# Side-chain substitutions in a minibinder against ribonuclease 3

The target is the RNase III domain of ribonuclease 3 from *Symbiobacterium thermophilum*.

Target sequence: RAWCAEALGYEFRDESLLLEALTHTTYANEHPRARANERLEFLGDSVLGMVIAAHLYERYPDLPEGELTKIRAAVVCEPSLAERARVLGIGRHMRFGRGEAVSGRDRDSTLSDAFEAVVGALYLDGG

Starting binder sequence: MRFASPAARRRFERQADEVKRRLDEIRENGDGSDEDLREIAEVFMDLDPMTILVLLEDIRRRRQ

Folding the sequences together gives this model.
């Protein structure tokens, strides 16, 4: 897809991973064979967290664990991730159930989840 | 990694290098305050998904 190459800078080997990452649970509820992005979100959250932790561990050897935890929590917060998703245009390419299609594309929680799901998909396909 | 183009590869690699440079600057210029923690978090808040993956690859480059 042209958007994927332009916005993400990546070319998927398995495009079904991207499609899953862009699938809201309301769409999956209406389409039995579709999978919602919740498991990819779970994976992507861990990938993002690990990247943050590893770089902070290496660069800040004297920073206590509690401070590392605070930094990670701030980075993975819903408003921050949703803003990145908006810049990328993720909402325009998501699949929603009928009642959610108008409002869900701009909801912070939906966009935040999708951002992490895309990270998870990229990790599986290329990482 | 499967970048869409060589230009995309260079773009995200430069962004990853900038992340690392900014973290070093905050460490060298900071005093350990909560303001420094906020600055550190902000370095990660603007990352594209592909830049995150480049930073992951940096972590994994102990064995190829």
């Amino acid at each position: 897809r042209a958007w994927c190459a332009e916005a993400l800078g990546y070319e998927f080997r398995d495009e079904s991973l991207l499609l899953e990452a862009l699938t809201h649970t309301t769409y999956a509820n209406e389409h039995p064979r579709a999978r919602a992005n919740e498991r990819l979100e779970f994976l992507g959250d861990s990938v993002l967290g690990m990247v943050i932790a590893a770089h902070l561990y290496e660069r800040y050897p004297d920073l206590p664990e509690g401070e590392l935890t605070k930094i990670r929590a701030a980075v993975v917060c819903e408003p921050s991730l949703a803003e990145r998703a908006r810049v990328l245009g993720i909402g325009r390419h998501m699949r929603f159930g009928r009642g959610e299609a108008v409002s869900g594309r701009d909801r912070d929680s939906t966009l935040s989840d999708a951002f992490e799901a895309v990270v998870g998909a990229l990790y599986l396909d290329g990482g | 990694m499967r970048f869409a183009s060589p230009a995309a590869r260079r773009r995200f690699e430069r962004q990853a290098d900038e992340v690392k440079r900014r973290l070093d600057e905050i460490r060298e210029n900071g005093d350990g305050s909560d303001e420094d923690l906020r600055e550190i978090a902000e370095v990660f808040m603007d990352l594209d998904p592909m830049t995150i993956l480049v930073l992951l690859e940096d972590i994994r480059r102990r064995r190829q």

All structures and binding effects described here are computed, and none has been measured experimentally.

## The second helix and its neighbors

The first variant changes binder Arg11 to Leu and Ile40 to Phe, and comes out about level in the prediction. Position 11 hardly meets the target in either form. Phe40 leaves target Ile71, keeps Tyr60 and reaches His55, Leu56 and Arg59, suggesting room for a ring. The starting design remains the parent sequence.

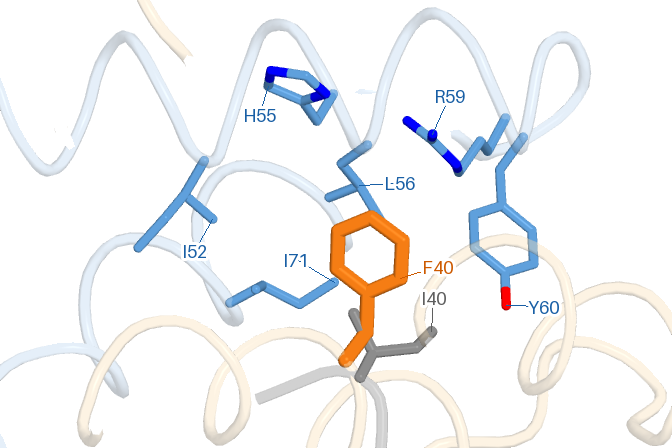
Ile40 to Phe near target His55, Tyr60 and Ile71, with the old side chain gray, the new one orange and target residues blue. Dashes in these pictures mark polar contacts in a single prediction; the text counts only contacts that most of the models share.

Changing binder Ala41 to Arg and Leu55 to Gly puts the design far behind in the prediction, without a reliable bound structure. Arginine may be too large and polar beside target Ile71, Ala74 and Val75, while glycine removes the side chain resting on target Val51 and His55.

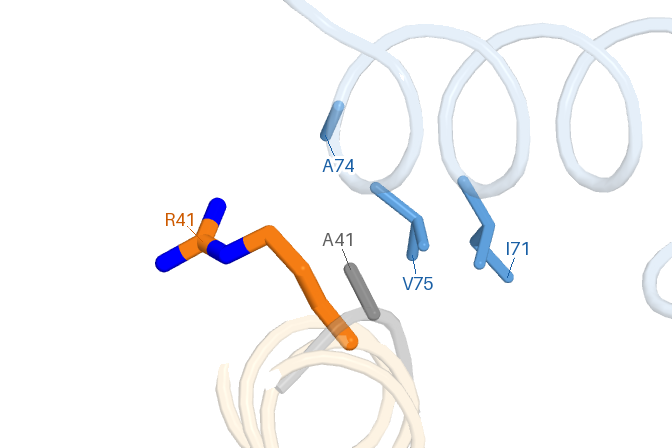
Ala41 to Arg beside target Ile71, Ala74 and Val75.

With binder Asp34 to Leu, Leu37 to Pro, Asp48 to Lys and Leu53 to Val, the predicted result falls behind. Leu34 ends a like-charge approach to target Glu67, but Pro37 loses target Leu63 and may distort its helix. Lys48 forfeits the salt bridge to target Arg84, and the shorter Val53 only grazes target Leu122.

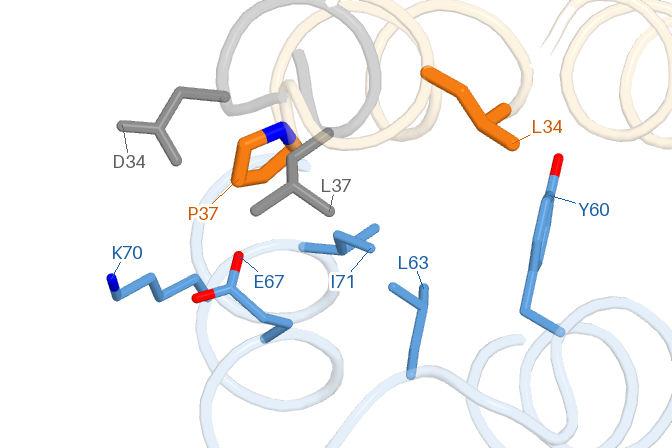
Leu37 to Pro and Asp34 to Leu near target Leu63, Glu67 and Ile71.

Binder Phe12 to Ser with Ile52 to Val leaves the prediction essentially unchanged, and the parent stays. Ser12 lets go of target Leu8 and Gly9. Val52 releases target Phe115 and Val119 but holds Leu48 and Val51, so the lost contacts appear dispensable here.

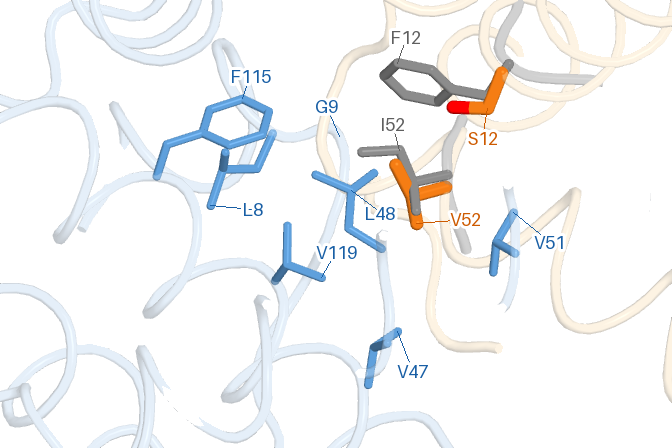
Ile52 to Val and Phe12 to Ser with target Leu8, Leu48, Val51 and Phe115.

## The N-terminal loop and the hydrophobic center

The next variant takes binder Arg2 to Leu, Ala4 to Ser and Leu55 to Phe, and comes out behind in the prediction. Ser4 adds hydrogen bonds to the target backbone, and Phe55 still lies against target Val51 and His55. Leu2, however, loses target Tyr10 and the backbone pairing with Glu11, which may loosen the loop.

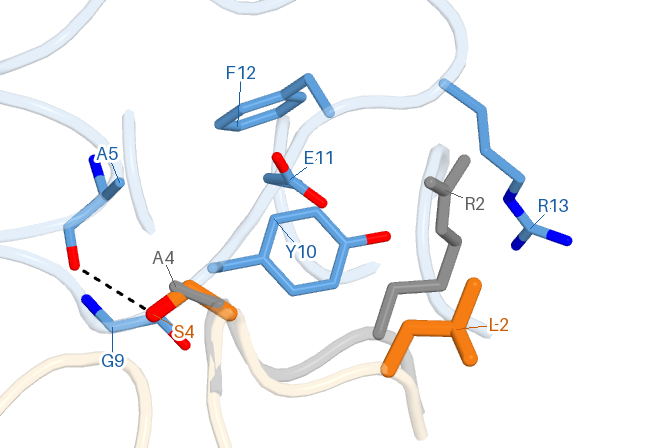
Ala4 to Ser and Arg2 to Leu along target Gly9, Tyr10, Glu11 and Arg13.

Substituting binder Phe44 to Leu, Met45 to Lys, Leu53 to Met and Ile59 to Phe moves the design ahead in the prediction, making it the parent sequence. Leu44 keeps target Leu56 and Val75, and Met53 keeps Leu122 and Tyr123. Lys45 lies along target Ala74 and Val75 and extends to Ser80, while Phe59 touches only Ala54. Packing becomes no more extensive, so fit may matter more than bulk, though no single substitution can be credited.

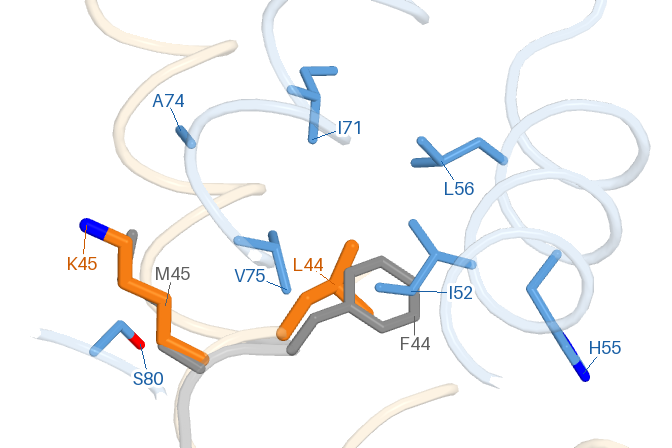
Met45 to Lys and Phe44 to Leu near target Leu56, Val75 and Ser80.

Binder Arg2 to Glu, Phe12 to Trp, Leu44 to Asn and Asp48 to Tyr together come out far behind in the prediction. Glu2 loses target Tyr10 and Glu11, and Tyr48 replaces the salt bridge to target Arg84 with packing. Trp12 stays on target Leu8. Asn44 leaves target Leu56, and its amide probably suits this nonpolar patch poorly.

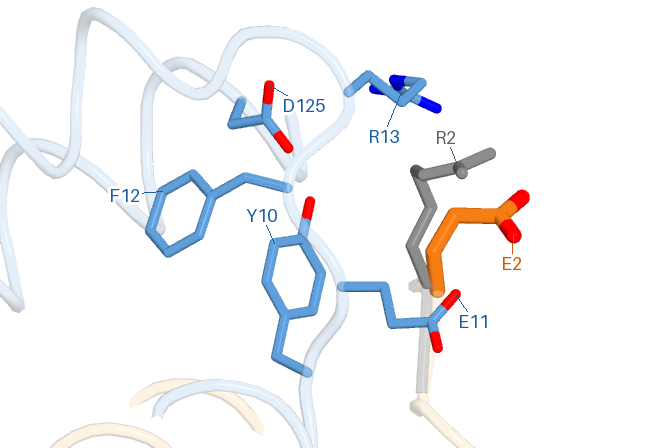
Arg2 to Glu beside target Tyr10, Glu11 and Arg13.

A variant with binder Arg27 to Ala, Asp46 to Gly and Met50 to Val comes out ahead in the prediction and is carried forward. Ala27 retains target Tyr60 but gives up a hydrogen bond to the Arg59 backbone. Position 46 still only brushes target Arg84. Val50 loosens its hold on target Tyr10 as binder Met1 settles there, an exchange that does not clearly explain the gain.

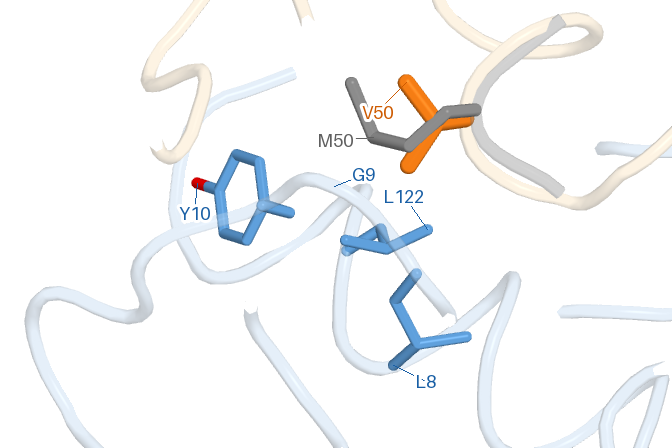
Met50 to Val near target Leu8, Tyr10 and Leu122.

For binder Arg2 to Gln, Ile40 to Leu, Leu44 to Glu and Asp58 to Leu, the prediction is far behind, and the binder cannot be placed with confidence. Burying a carboxylate against target Leu56 and Val75 would be costly, consistent with the Asn44 variant. Both variants also replace binder Arg2, however, so the causes cannot be separated.

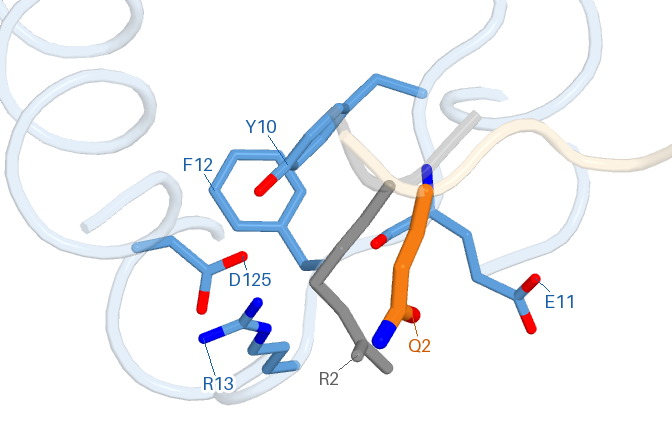
Arg2 to Gln with target Tyr10, Glu11 and Arg13.

## The third helix and the edges of the interface

Binder Lys45 to Arg, Asp48 to Glu, Leu55 to Met and Arg62 to Glu come out roughly even in the prediction and are not kept. Arg45 retains only target Ser80, and Met55 contacts target His55 as leucine does. Salt bridges to target Arg84 and Glu58 disappear, suggesting that neither is essential.

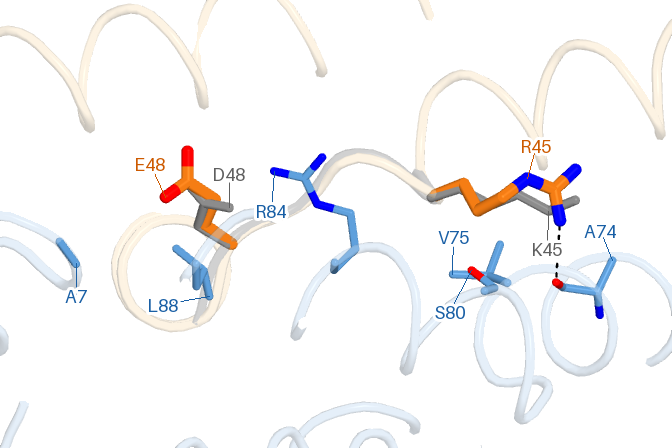
Lys45 to Arg and Asp48 to Glu near target Val75, Ser80 and Arg84.

Pairing binder Ala41 to Phe with Leu55 to His sets the design behind in the prediction. Phe41 packs against target Ala74 and Val75, and the new histidine hydrogen-bonds to target His55. Meanwhile binder Lys45 loses target Ala74 and Leu37 loses Glu67, so the added ring may crowd its neighbors.

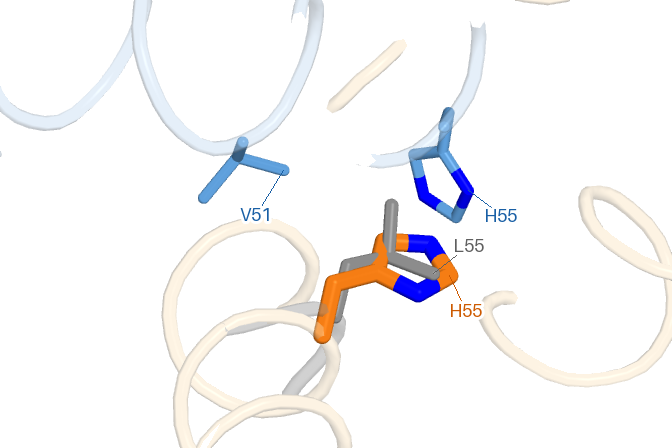
Binder Leu55 to His facing target Val51 and His55.

The variant with binder Phe12 to Met, Pro49 to Ala, Leu56 to Tyr and Asp58 to Asn lands far behind in the prediction, and no dependable complex emerges. In the parent, Pro49 nestles among target Leu88, Phe115, Val118 and Val119, and binder Leu56 meets target Met50, Val51 and Tyr123. Alanine may underfill the first site and tyrosine overfill the second.

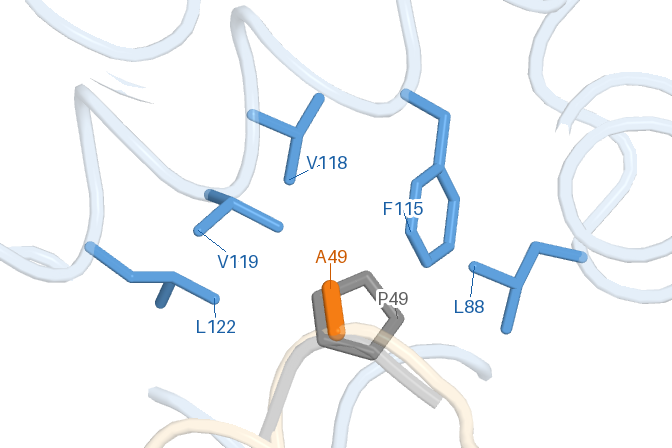
Pro49 to Ala among target Leu88, Phe115, Val118 and Val119.

Binder Ala4 to Lys with Ile52 to Val comes out ahead in the prediction and becomes the parent sequence. Lys4 preserves the backbone bond to target Gly9 and forms a salt bridge with Glu6. Val52 keeps target Leu48 and Val51, and binder Asp48 loses its bridge to target Arg84. Since Val52 appeared earlier in a neutral variant, lysine is the likelier contributor, although the backgrounds differ.

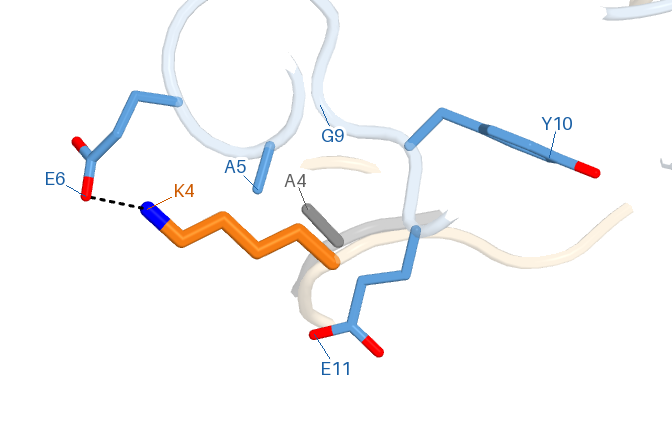
Ala4 to Lys near target Glu6, Gly9 and Tyr10.

Changing binder Arg38 to Ala and Arg62 to Ala also brings the design ahead in the prediction, and both are retained. Neither alanine makes a lasting target contact. Arg62 had paired with target Glu58 but also lay near Arg59, so relief of repulsion is possible, though the contacts leave the cause uncertain.

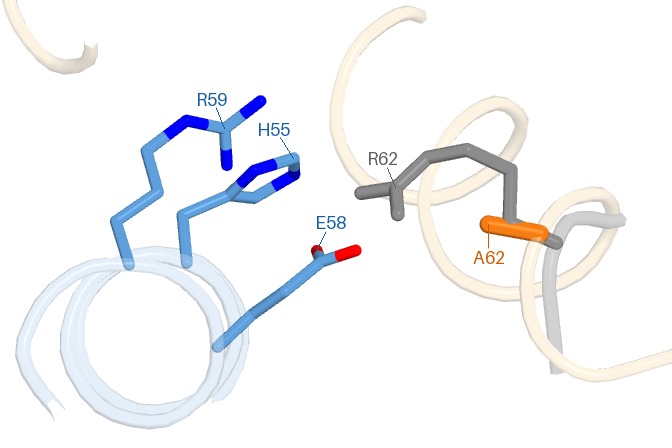
Arg62 to Ala opposite target Glu58 and Arg59.

## Contacts around target Ile71, His55 and Leu88

With binder Leu37 to Phe, Asp48 to Arg, Val50 to Leu and Leu55 to Asp, the design drops far behind in the prediction and has no trustworthy placement. Phe37 may not fit between target Leu63 and Ile71, Arg48 brings positive charge near target Arg84, and Asp55 puts a charge where leucine packed.

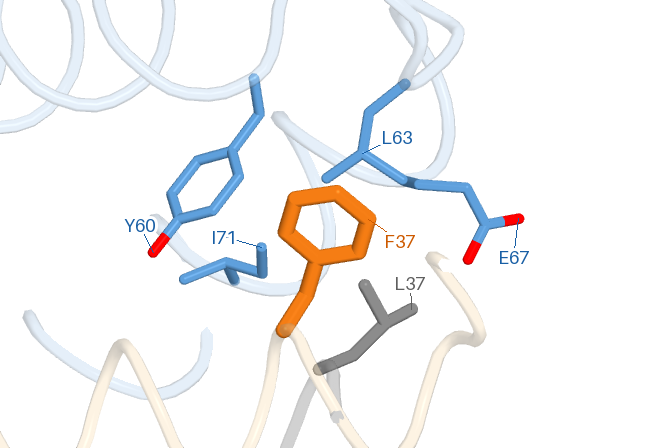
Leu37 to Phe, laid onto the parent's pose, with target Leu63, Glu67 and Ile71.

Binder Phe12 to Met, Leu37 to Thr and Phe59 to Val come out far behind in the prediction. Met12 only skims target Leu8, while Val59 retains target Ala54 and His55. The short, polar Thr37 keeps target Ile71 but loses Leu63 and Glu67, probably leaving that patch underfilled.

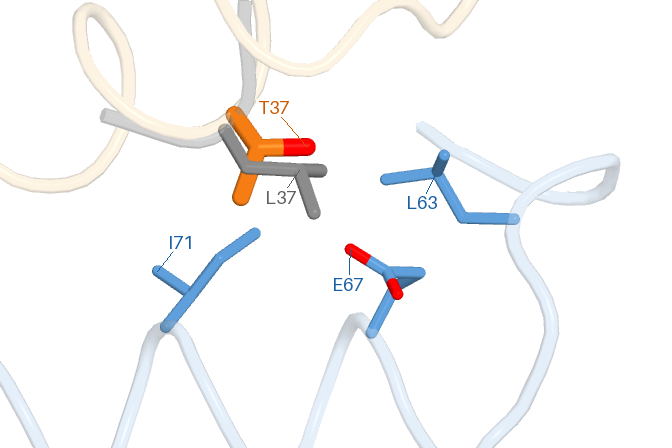
Leu37 to Thr beside target Leu63, Glu67 and Ile71.

The combination of binder Asp17 to Arg and Leu55 to Met finishes behind in the prediction. Position 17 stays clear of the target, and Met55 reproduces leucine's contacts with target His55, so the contacts offer no explanation.

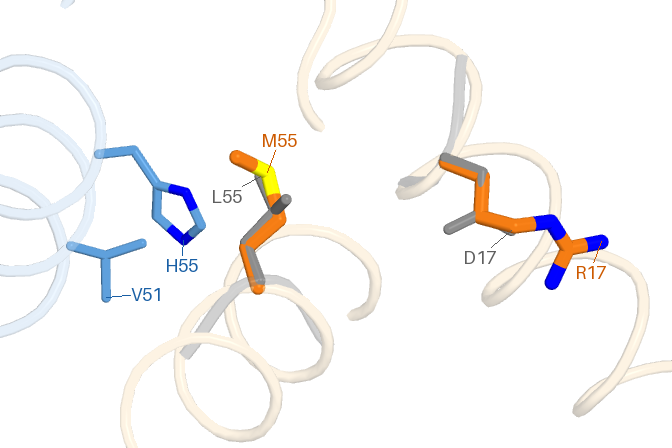
Leu55 to Met and Asp17 to Arg, with target Val51 and His55.

When binder Leu37 changes to Ala and Phe59 to Ile, the predicted result is far behind. Ile59 keeps target Ala54 and His55 and adds Val51, whereas Ala37 holds only Ile71. The resemblance to the Thr37 variant points to a need for leucine's reach, although both variants also remove Phe59.

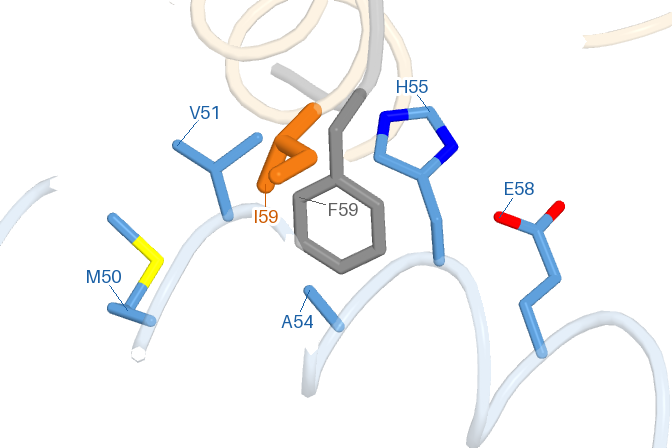
Phe59 to Ile near target Val51, Ala54 and His55.

Binder Met1 to Leu with Asp48 to Glu comes out behind in the prediction. Leu1 still rests on target Tyr10, but Glu48 only grazes target Leu88, against which aspartate packed. That difference is weak evidence, because Glu48 also occurred in a neutral variant.

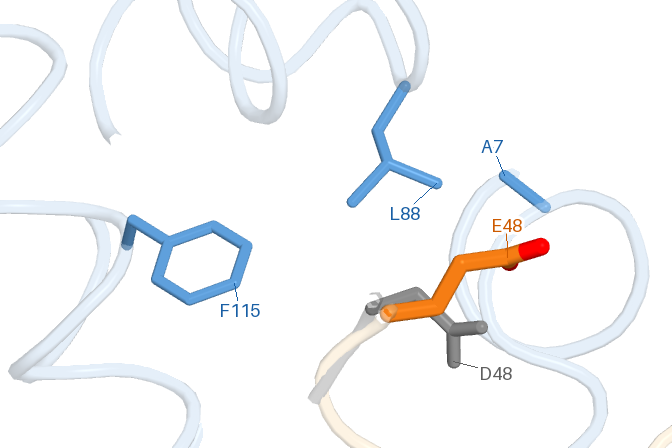
Asp48 to Glu near target Ala7, Leu88 and Phe115.

## What the target asks of a binder

The best design is the parent sequence established with Ala38 and Ala62, and it comes out far ahead of the start in the prediction, with a confidently modelled interface.

Final binder sequence: MRFKSPAARRRFERQADEVKRRLDEIAENGDGSDEDLAEIAEVLKGLDPVTVMVLLEDFRRARQ

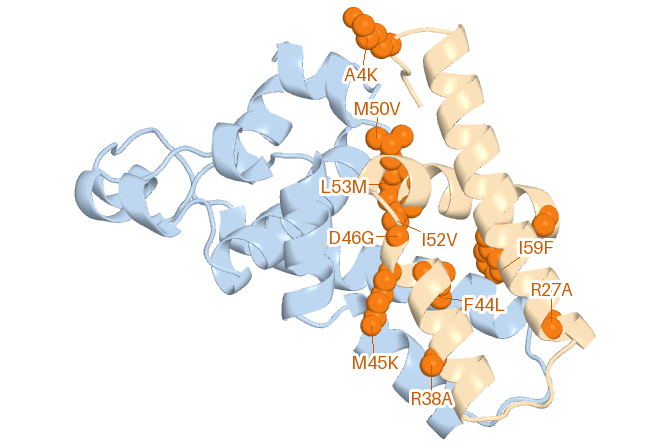
The final complex, with the target pale blue, the binder pale orange and side chains that differ from the start as orange spheres.

The predictions favor nonpolar side chains of well-matched size at the center. Binder Leu37 spans target Leu63 and Ile71, Ile40 meets Tyr60, and Leu44 covers Leu56 and Val75. In the third helix, binder Pro49 sits against target Phe115 and Val119, Val52 against Leu48, Met53 against Leu122 and Tyr123, Leu55 against His55, Leu56 against Val51, and Phe59 against Ala54.

At the edges, the predictions favor binder Arg2 and Lys4 pairing through their backbones with target Glu11 and Gly9, and Asp24 bridging to target Arg59. Salt bridges to target Arg84 and Glu58 appear dispensable, and the one from Lys4 to Glu6 is absent from the final model.

The changes to avoid, each inferred from combined substitutions, are replacing binder Arg2, Leu37 or Pro49, adding bulk at 41 or 56, placing polar groups at 44, and putting glycine or a polar residue at 55.